The binder covers a patch of the target made of one face of a helix, the loops that follow it, part of a neighboring strand and a short loop near the N-terminus. The patch mixes hydrophobic, polar and charged side chains. The target is a GIY-YIG domain-containing protein from candidate division TM6 bacterium GW2011_GWE2_41_16, and the binder is a 116-residue nanobody (VHH). All structures and outcomes here are computed predictions, not measurements, and real binding may differ.

Target sequence: MFYVYVLKSLSFPDQIYVGFTNDVEQRFAAHNAGNSPHTKKYRPWTLEFYACFRNEKSAFEFEKYLKSCSGRAFMIKRLL

Starting nanobody: QVQLVESGGGLVQPGGRLRLSCAASGFIFKSTIMQWYRQSPGTERELVAAIKVKSGKADYGDSVKGRFTISRDNAKTTVYLEMNSLKPEDTATYYCSAVDKLVIYWGRGTQVTVSS

Here is the predicted structure of the unmutated complex.
């Protein structure tokens, strides 16, 4: 199973992180543990949304979409 | 049901010491990350310290580095925050949090006041 997930910083509400993983529980824990320099300083992170895909390509394309300008607009309006 | 119960807060003079405790239950303690956050009125929550319970590896906010120490006791499912050289700017409500699965759990907080 492949996951695309969206994190929002509790302390810095404008900070949104979109990620891809095969283990969303481990990855969510890693971000809050400070294992990623890009997300460490905006802890704590809340998990606002995730989607599970059987197909890795579909998950990758969805992550790519959410990181685009149109995907960000969709994410802000419908997911957050 | 997850429970986080903070204790050990109080009033202390500048330069003083306090030890906060957070008793945790309702999840697998060893597989989690335990954290201390603090918040003063009108501010955002600030990370104070974090510990990976499994490894014991700790991380600290810049404002407390060298003065505070986080630790855990696996047998008691408890984390501690040893606070030394306390300053008036350390005055805040201190919250214990646990990262378990897809959720962050929060305690009710314990008040620390550093005042002469």

Numbering runs sequentially along each chain and follows no antibody scheme. At the start, the nanobody meets the target helix, from V24 to A33, with I33 and Q35 of CDR1 and V99, K101, L102 and I104 of CDR3. In CDR2, D59 pairs with target K40 and R43. Framework residues Y37, E44, R45, L47 and W106 cover target L10, S11, R43 and P44. Each round is compared with the parent, meaning the best design so far.

Round 1 makes the change D59G in CDR2, where the aspartate forms salt bridges with target K40 and R43. The variant is far less likely to bind, by the model, and the parent stays. No reliable pose emerges. Glycine removes the negative charge facing this basic loop and loosens the backbone, and either could contribute.

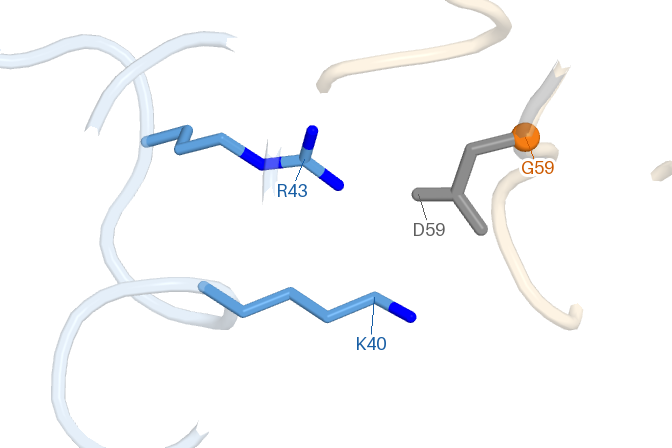
D59G laid onto the parent's pose, with the old side chain in gray, the new residue in orange and target K40 and R43 in blue. In every panel, a dashed line is a polar contact in that particular model; the description keeps to bonds found in a majority of the models.

Round 2 combines Q35N with D59T. Binder Q35 hydrogen-bonds to the backbone of target N32, while D59 pairs with the basic loop. The calculation disfavors the pair, and it is dropped. The model cannot place this variant with confidence. Asparagine may be too short for the hydrogen bond and threonine has no charge, but the two effects cannot be separated.

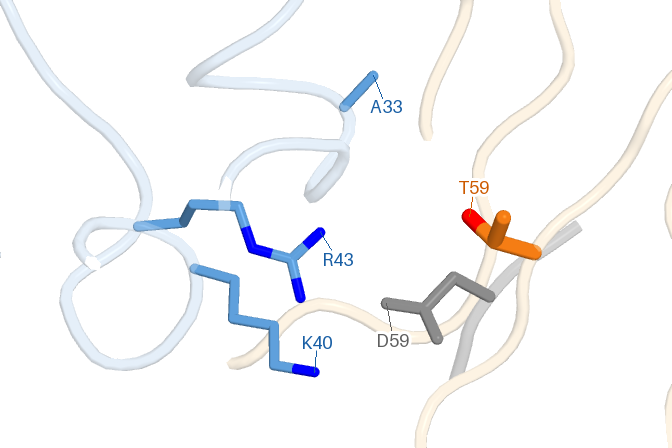
D59T with target A33, K40 and R43.

Round 3 tries I33T in CDR1, where the isoleucine rests against A29 and A33 of the target helix. Predicted affinity is much higher, and this design becomes the parent. Threonine keeps only the contact with target A33. Elsewhere, binder I104 gains target T46 and binder W106 loses target L10. A smaller, more polar residue may let the nanobody settle better on the helix, though the contacts alone do not explain so large a gain.

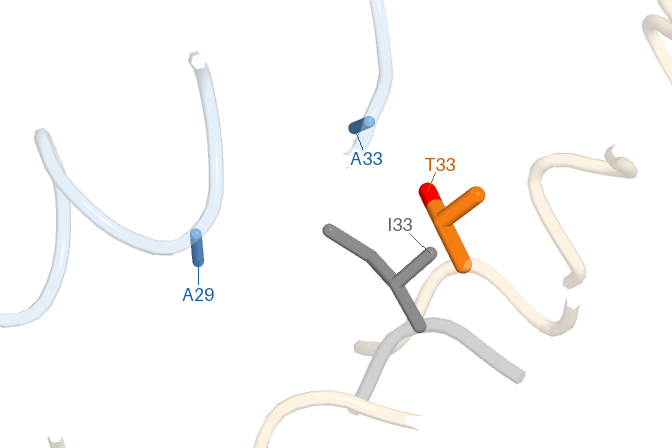
I33T beside target A29 and A33.

Round 4 changes CDR3 with V99P and L102I. Binder V99 lies on target F28, A29 and N32, and L102 reaches across target V24, E25, F28, L47 and Y50. The predicted effect is negative, so neither is kept. Proline touches only target N32, and isoleucine only target L47. Both positions cover less hydrophobic surface, a plausible cause, and proline may also distort the loop.

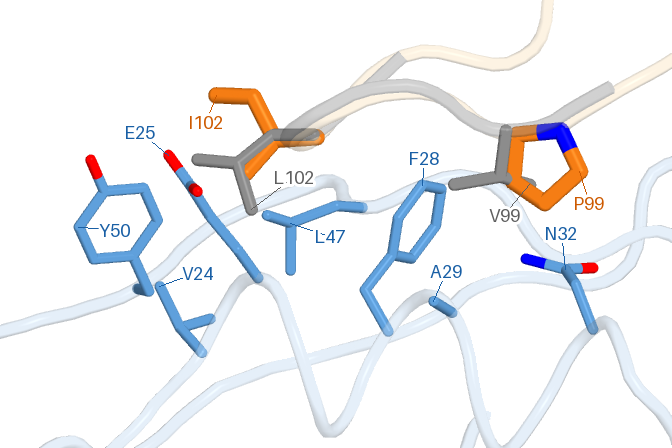
V99P and L102I among target V24, E25, F28, A29, N32, L47 and Y50.

In round 5, V99N replaces the same helix-facing valine, and K101A removes a lysine that lies against target E25. The calculation strongly disfavors this combination. Asparagine stays on target F28 and A29 and hydrogen-bonds to N32, while alanine only grazes E25 and F28. Binder L102 also loses target F28. Burying an amide may cost more than its hydrogen bond returns, although neither change is tested alone.

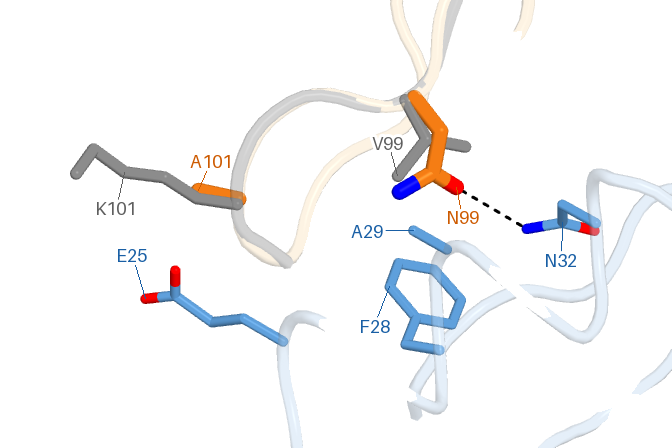
V99N and K101A with target E25, F28, A29 and N32.

Round 6 pairs T33S in CDR1 with I104L in CDR3. In the parent, the threonine touches target A33 and the isoleucine touches target T46. By the model, the result is more likely to bind, and both changes carry forward. Serine keeps target A33, leucine moves to target P44, and binder L47 now meets target R43. Binder Q35 loses its hydrogen bond and L102 its contact with target F28. The nanobody may sit better on the target loop, but the credit cannot be divided.

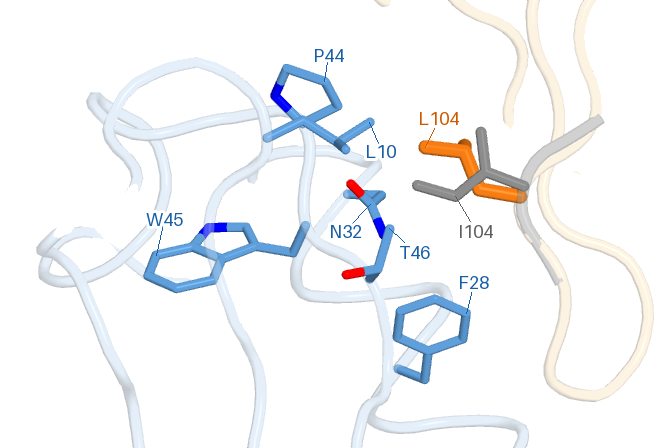
I104L near target L10, F28, N32, P44, W45 and T46.

Round 7 introduces V99T and V103G. The first valine sits on target F28, A29 and N32, and the second only brushes F28. Predicted affinity is lower, and the parent is retained. Threonine keeps the valine's contacts and adds a hydrogen bond to target N32, while glycine remains marginal. CDR1 gains contact with the helix, but binder E44 and R45 leave target S11, and binder K52 loses a hydrogen bond to target N35. This pattern suggests that the whole nanobody shifts, perhaps because CDR3 is more flexible.

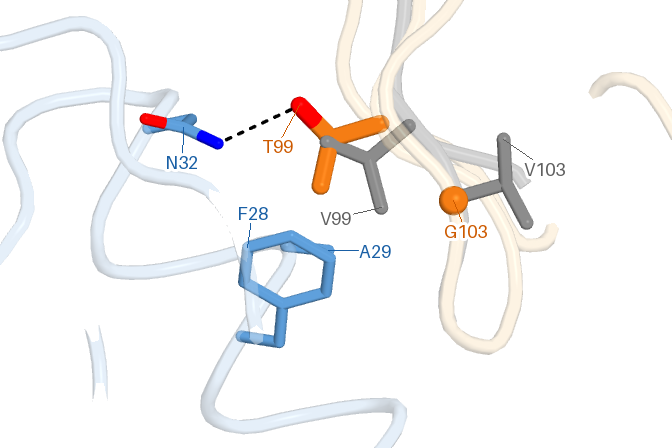
V99T and V103G beside target F28, A29 and N32.

Round 8 places aromatic rings in CDR3 through K101Y and L104F. The lysine is at the fringe of target E25 and F28, and the leucine rests on target P44. The predicted effect is strongly negative, and both are discarded. With no dependable pose, the new contacts are unknown. One or both rings may be too bulky for the space.

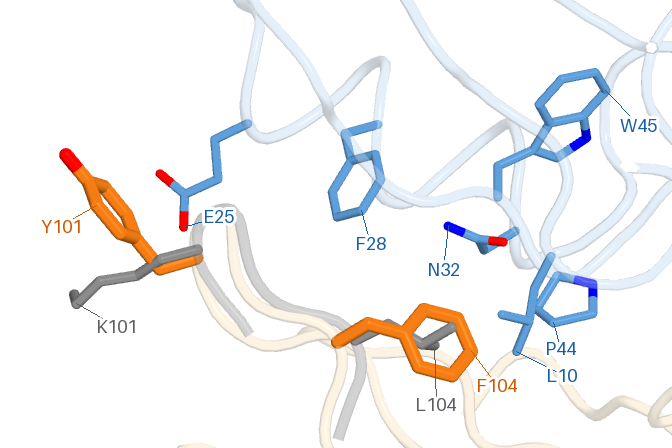
K101Y and L104F with target L10, E25, F28, N32, P44 and W45.

Round 9 makes V53A, at a CDR2 position with no steady contact to the target. The calculation favors it, and it joins the parent. Alanine has no steady contact either, so the interface does not explain the gain. An indirect effect on the shape of CDR2, including the adjacent K52, is possible.

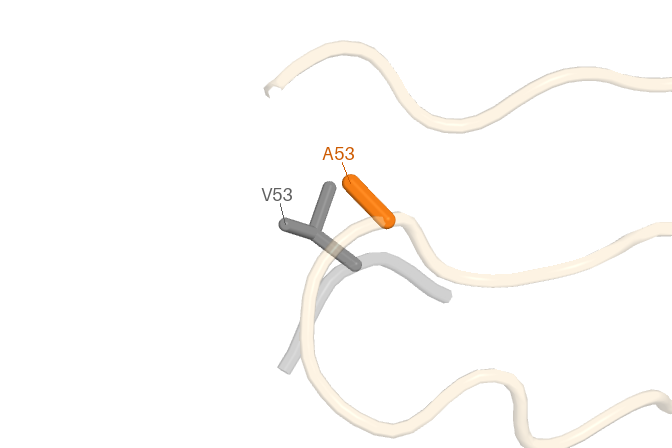
V53A, with no target residue close enough to be drawn.

In round 10, S33R replaces the CDR1 serine that touches target A33. Predicted affinity is far lower, so serine stays. The model finds no convincing placement for the variant. This position lies close against the helix, where a long, charged side chain probably has no room.

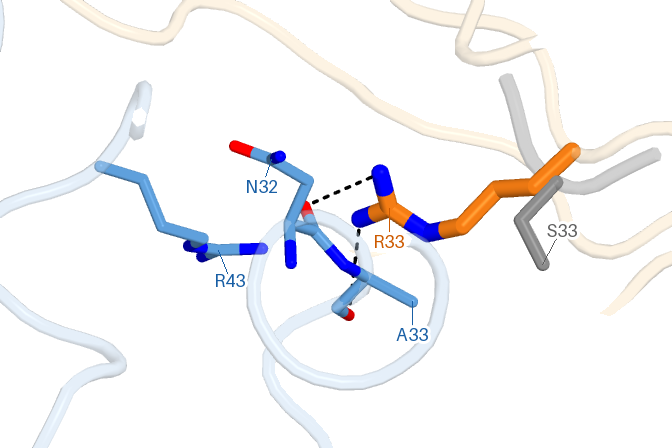
S33R near target N32, A33 and R43.

Round 11 tests V103Y, at the CDR3 valine that skims target F28. The predicted effect is about neutral, and the change is not adopted. Tyrosine also makes little contact with that phenylalanine, and binder L102 loses target V24. Position 103 seems to point mostly away from the interface, so extra bulk adds little.

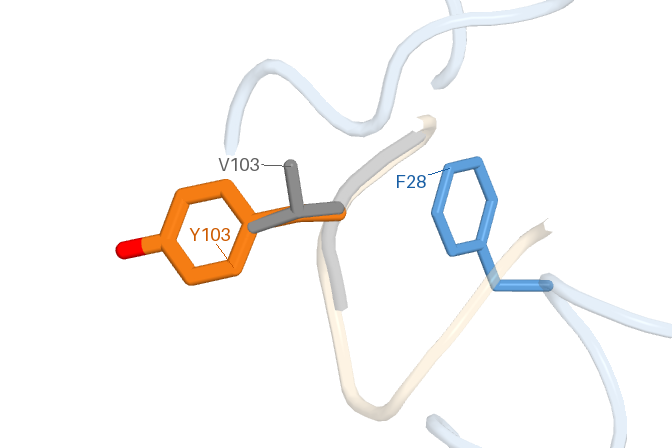
V103Y beside target F28.

Round 12 combines K52Y in CDR2 with L102V in CDR3. The lysine lies against target N35 and hydrogen-bonds to it, and the leucine spans target V24, E25, L47 and Y50. This variant is less likely to bind, by the model, and is set aside. Tyrosine instead touches target A33 and bonds to the backbone of G34. Valine reaches only target L47, and binder L104 loses target P44. Like isoleucine earlier, a beta-branched residue seems to fit position 102 poorly, though K52Y may share the cost.

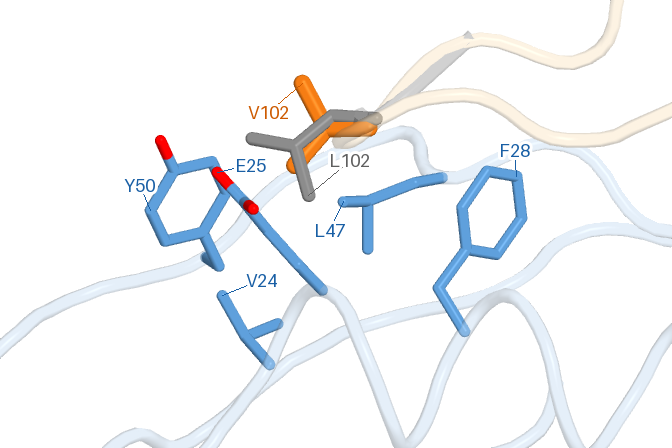
L102V with target V24, E25, F28, L47 and Y50.

Round 13 brings together A58T, at a CDR2 residue with no stable target contact, and V99T, at the valine on target F28, A29 and N32. Predicted affinity is essentially unchanged, and the parent stands. Binder T58 has no steady partner, while T99 rests on target F28 and A29 and hydrogen-bonds to N32. Either both changes matter little or they offset each other.

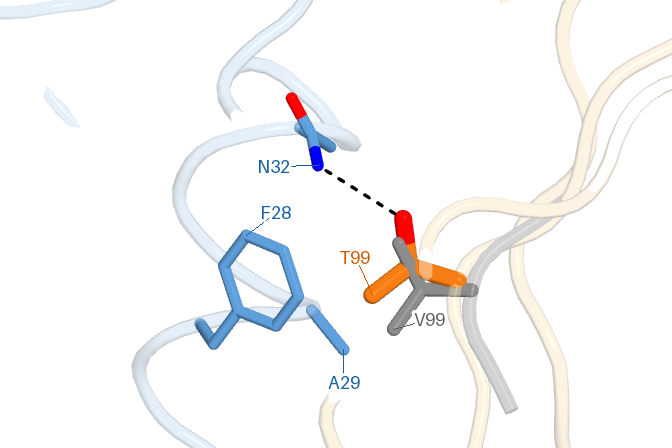
V99T against target F28, A29 and N32.

Round 14 makes V99T alone, replacing the same helix-facing valine. The calculation neither favors nor disfavors it, and valine is kept. Threonine again covers target F28 and A29 and bonds to N32. It has nearly the shape of valine, and its hydrogen bond may just repay the burial of a hydroxyl. This points to V103G, alone or in combination, as the problem in round 7, although that parent lacks V53A.

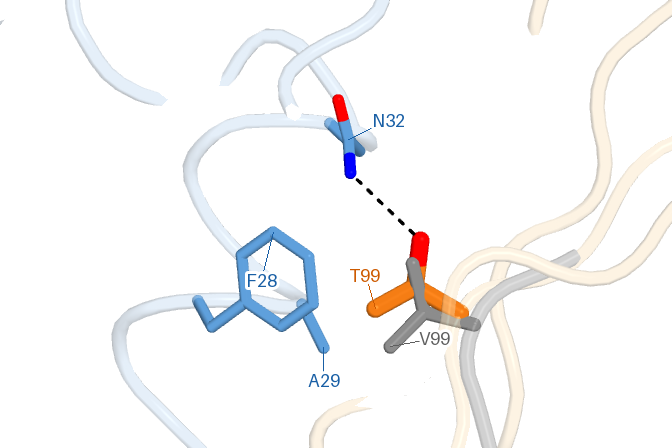
V99T as a single change, with target F28, A29 and N32.

Round 15 tries A50Q in CDR2, where the alanine scarcely reaches target A33 and R43. By the model, binding is much less likely, and the change is dropped. Glutamine touches target A33 and hydrogen-bonds to its backbone, but binder L47 comes off target R43 and binder K52 no longer lies against target N35. The longer side chain probably acts as a wedge, gaining its own contact at the expense of its neighbors.

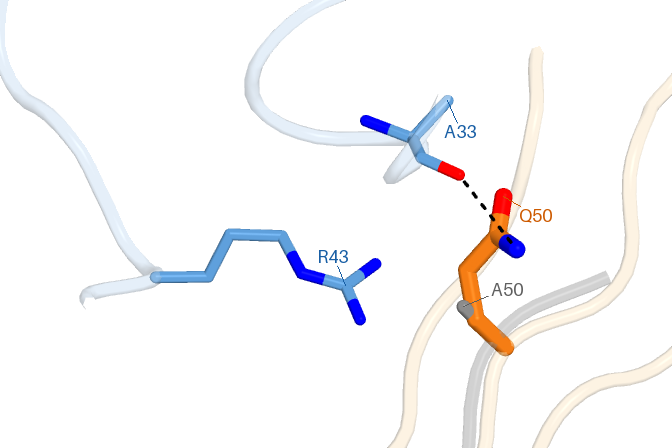
A50Q with target A33 and R43.

In round 16, K101G removes the CDR3 side chain that lies along target E25. Predicted affinity stays about level, and the parent keeps its lysine. Glycine has only glancing contact with target E25 and F28, so the lysine appears to contribute little. That makes V99N the likelier cause of the result in round 5, without proving it.

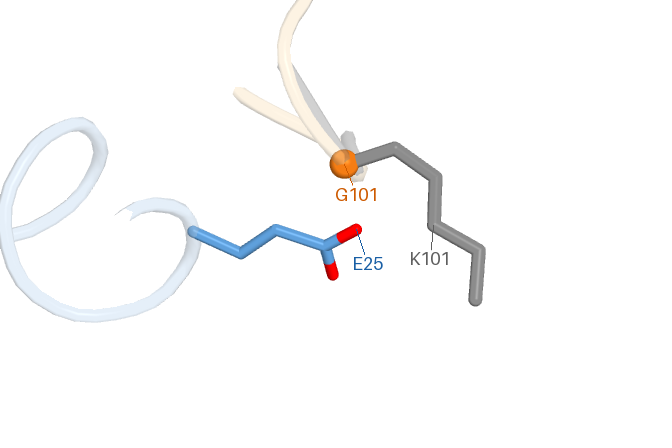
K101G beside target E25.

Round 17 makes L102N, at the leucine bridging target V24, E25, L47 and Y50. The change is disfavored by the calculation and is not kept. Asparagine holds target E25 and L47 but loses V24 and Y50, and binder K52 loses close contact with target N35. Since the amide resembles leucine in outline, the result suggests that this patch needs hydrophobic character as well as shape.

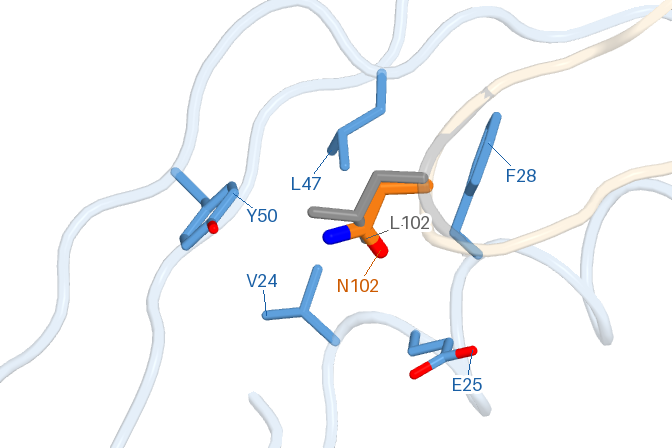
L102N among target V24, E25, F28, L47 and Y50.

Round 18 tests D59S, at the CDR2 aspartate that in this parent forms a salt bridge with target R43. The predicted effect is negative, and aspartate stays. Serine finds no steady partner, and binder K52 again loses close contact with target N35. Together with the glycine and threonine variants, this suggests that the negative charge is what counts.

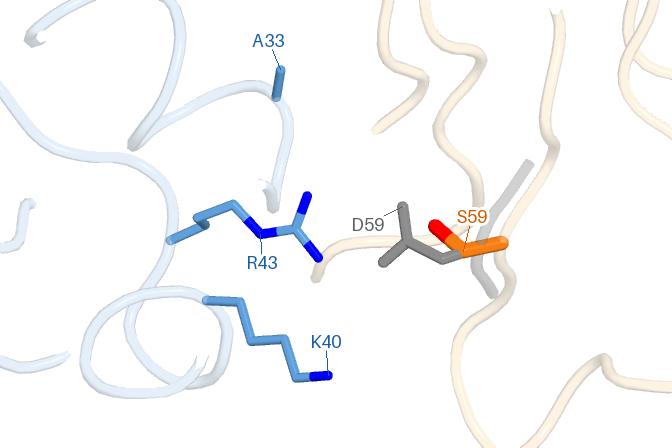
D59S near target A33, K40 and R43.

The best design overall is the one from round 9. It differs from the start by I33S, V53A and I104L, its predicted affinity is much higher, and its interface is modelled with confidence.

Final nanobody: QVQLVESGGGLVQPGGRLRLSCAASGFIFKSTSMQWYRQSPGTERELVAAIKAKSGKADYGDSVKGRFTISRDNAKTTVYLEMNSLKPEDTATYYCSAVDKLVLYWGRGTQVTVSS

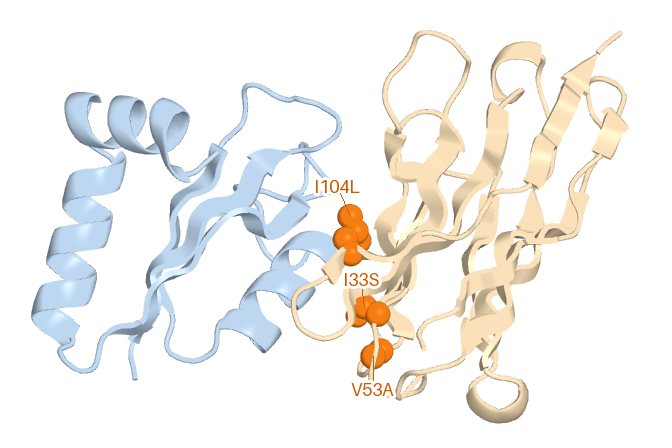
The whole final complex, with the target in pale blue, the binder in pale orange and the side chains that differ from the start as orange spheres.

Against this target, the predictions favor a binder that lies close to the helix and is held on either side of it. Leucine at binder position 102 covers target V24, E25, L47 and Y50, and aspartate at 59 pairs with target R43. Between them, the model prefers a small residue at binder position 33, serine or threonine, and alanine over glutamine at 50. Valine and threonine serve about equally at 99, over target F28, A29 and N32. The best design also sets binder L104 on target P44, binder K52 on target N35, and its framework on target L10, S11, R43 and P44, though none of these is tested in isolation. Alanine at binder position 53 is favored without steady contact, while 101 tolerates glycine and 103 tolerates tyrosine.

The predictions argue against long side chains at binder positions 33 and 50, loss of the charge at 59, and a polar residue at 102. On the weaker evidence of paired changes, they also disfavor beta-branched residues at 102, proline or asparagine at 99, glycine at 103, and aromatic rings at 101 and 104 together. A new hydrogen bond is not enough to raise predicted affinity here, especially when it displaces existing contacts.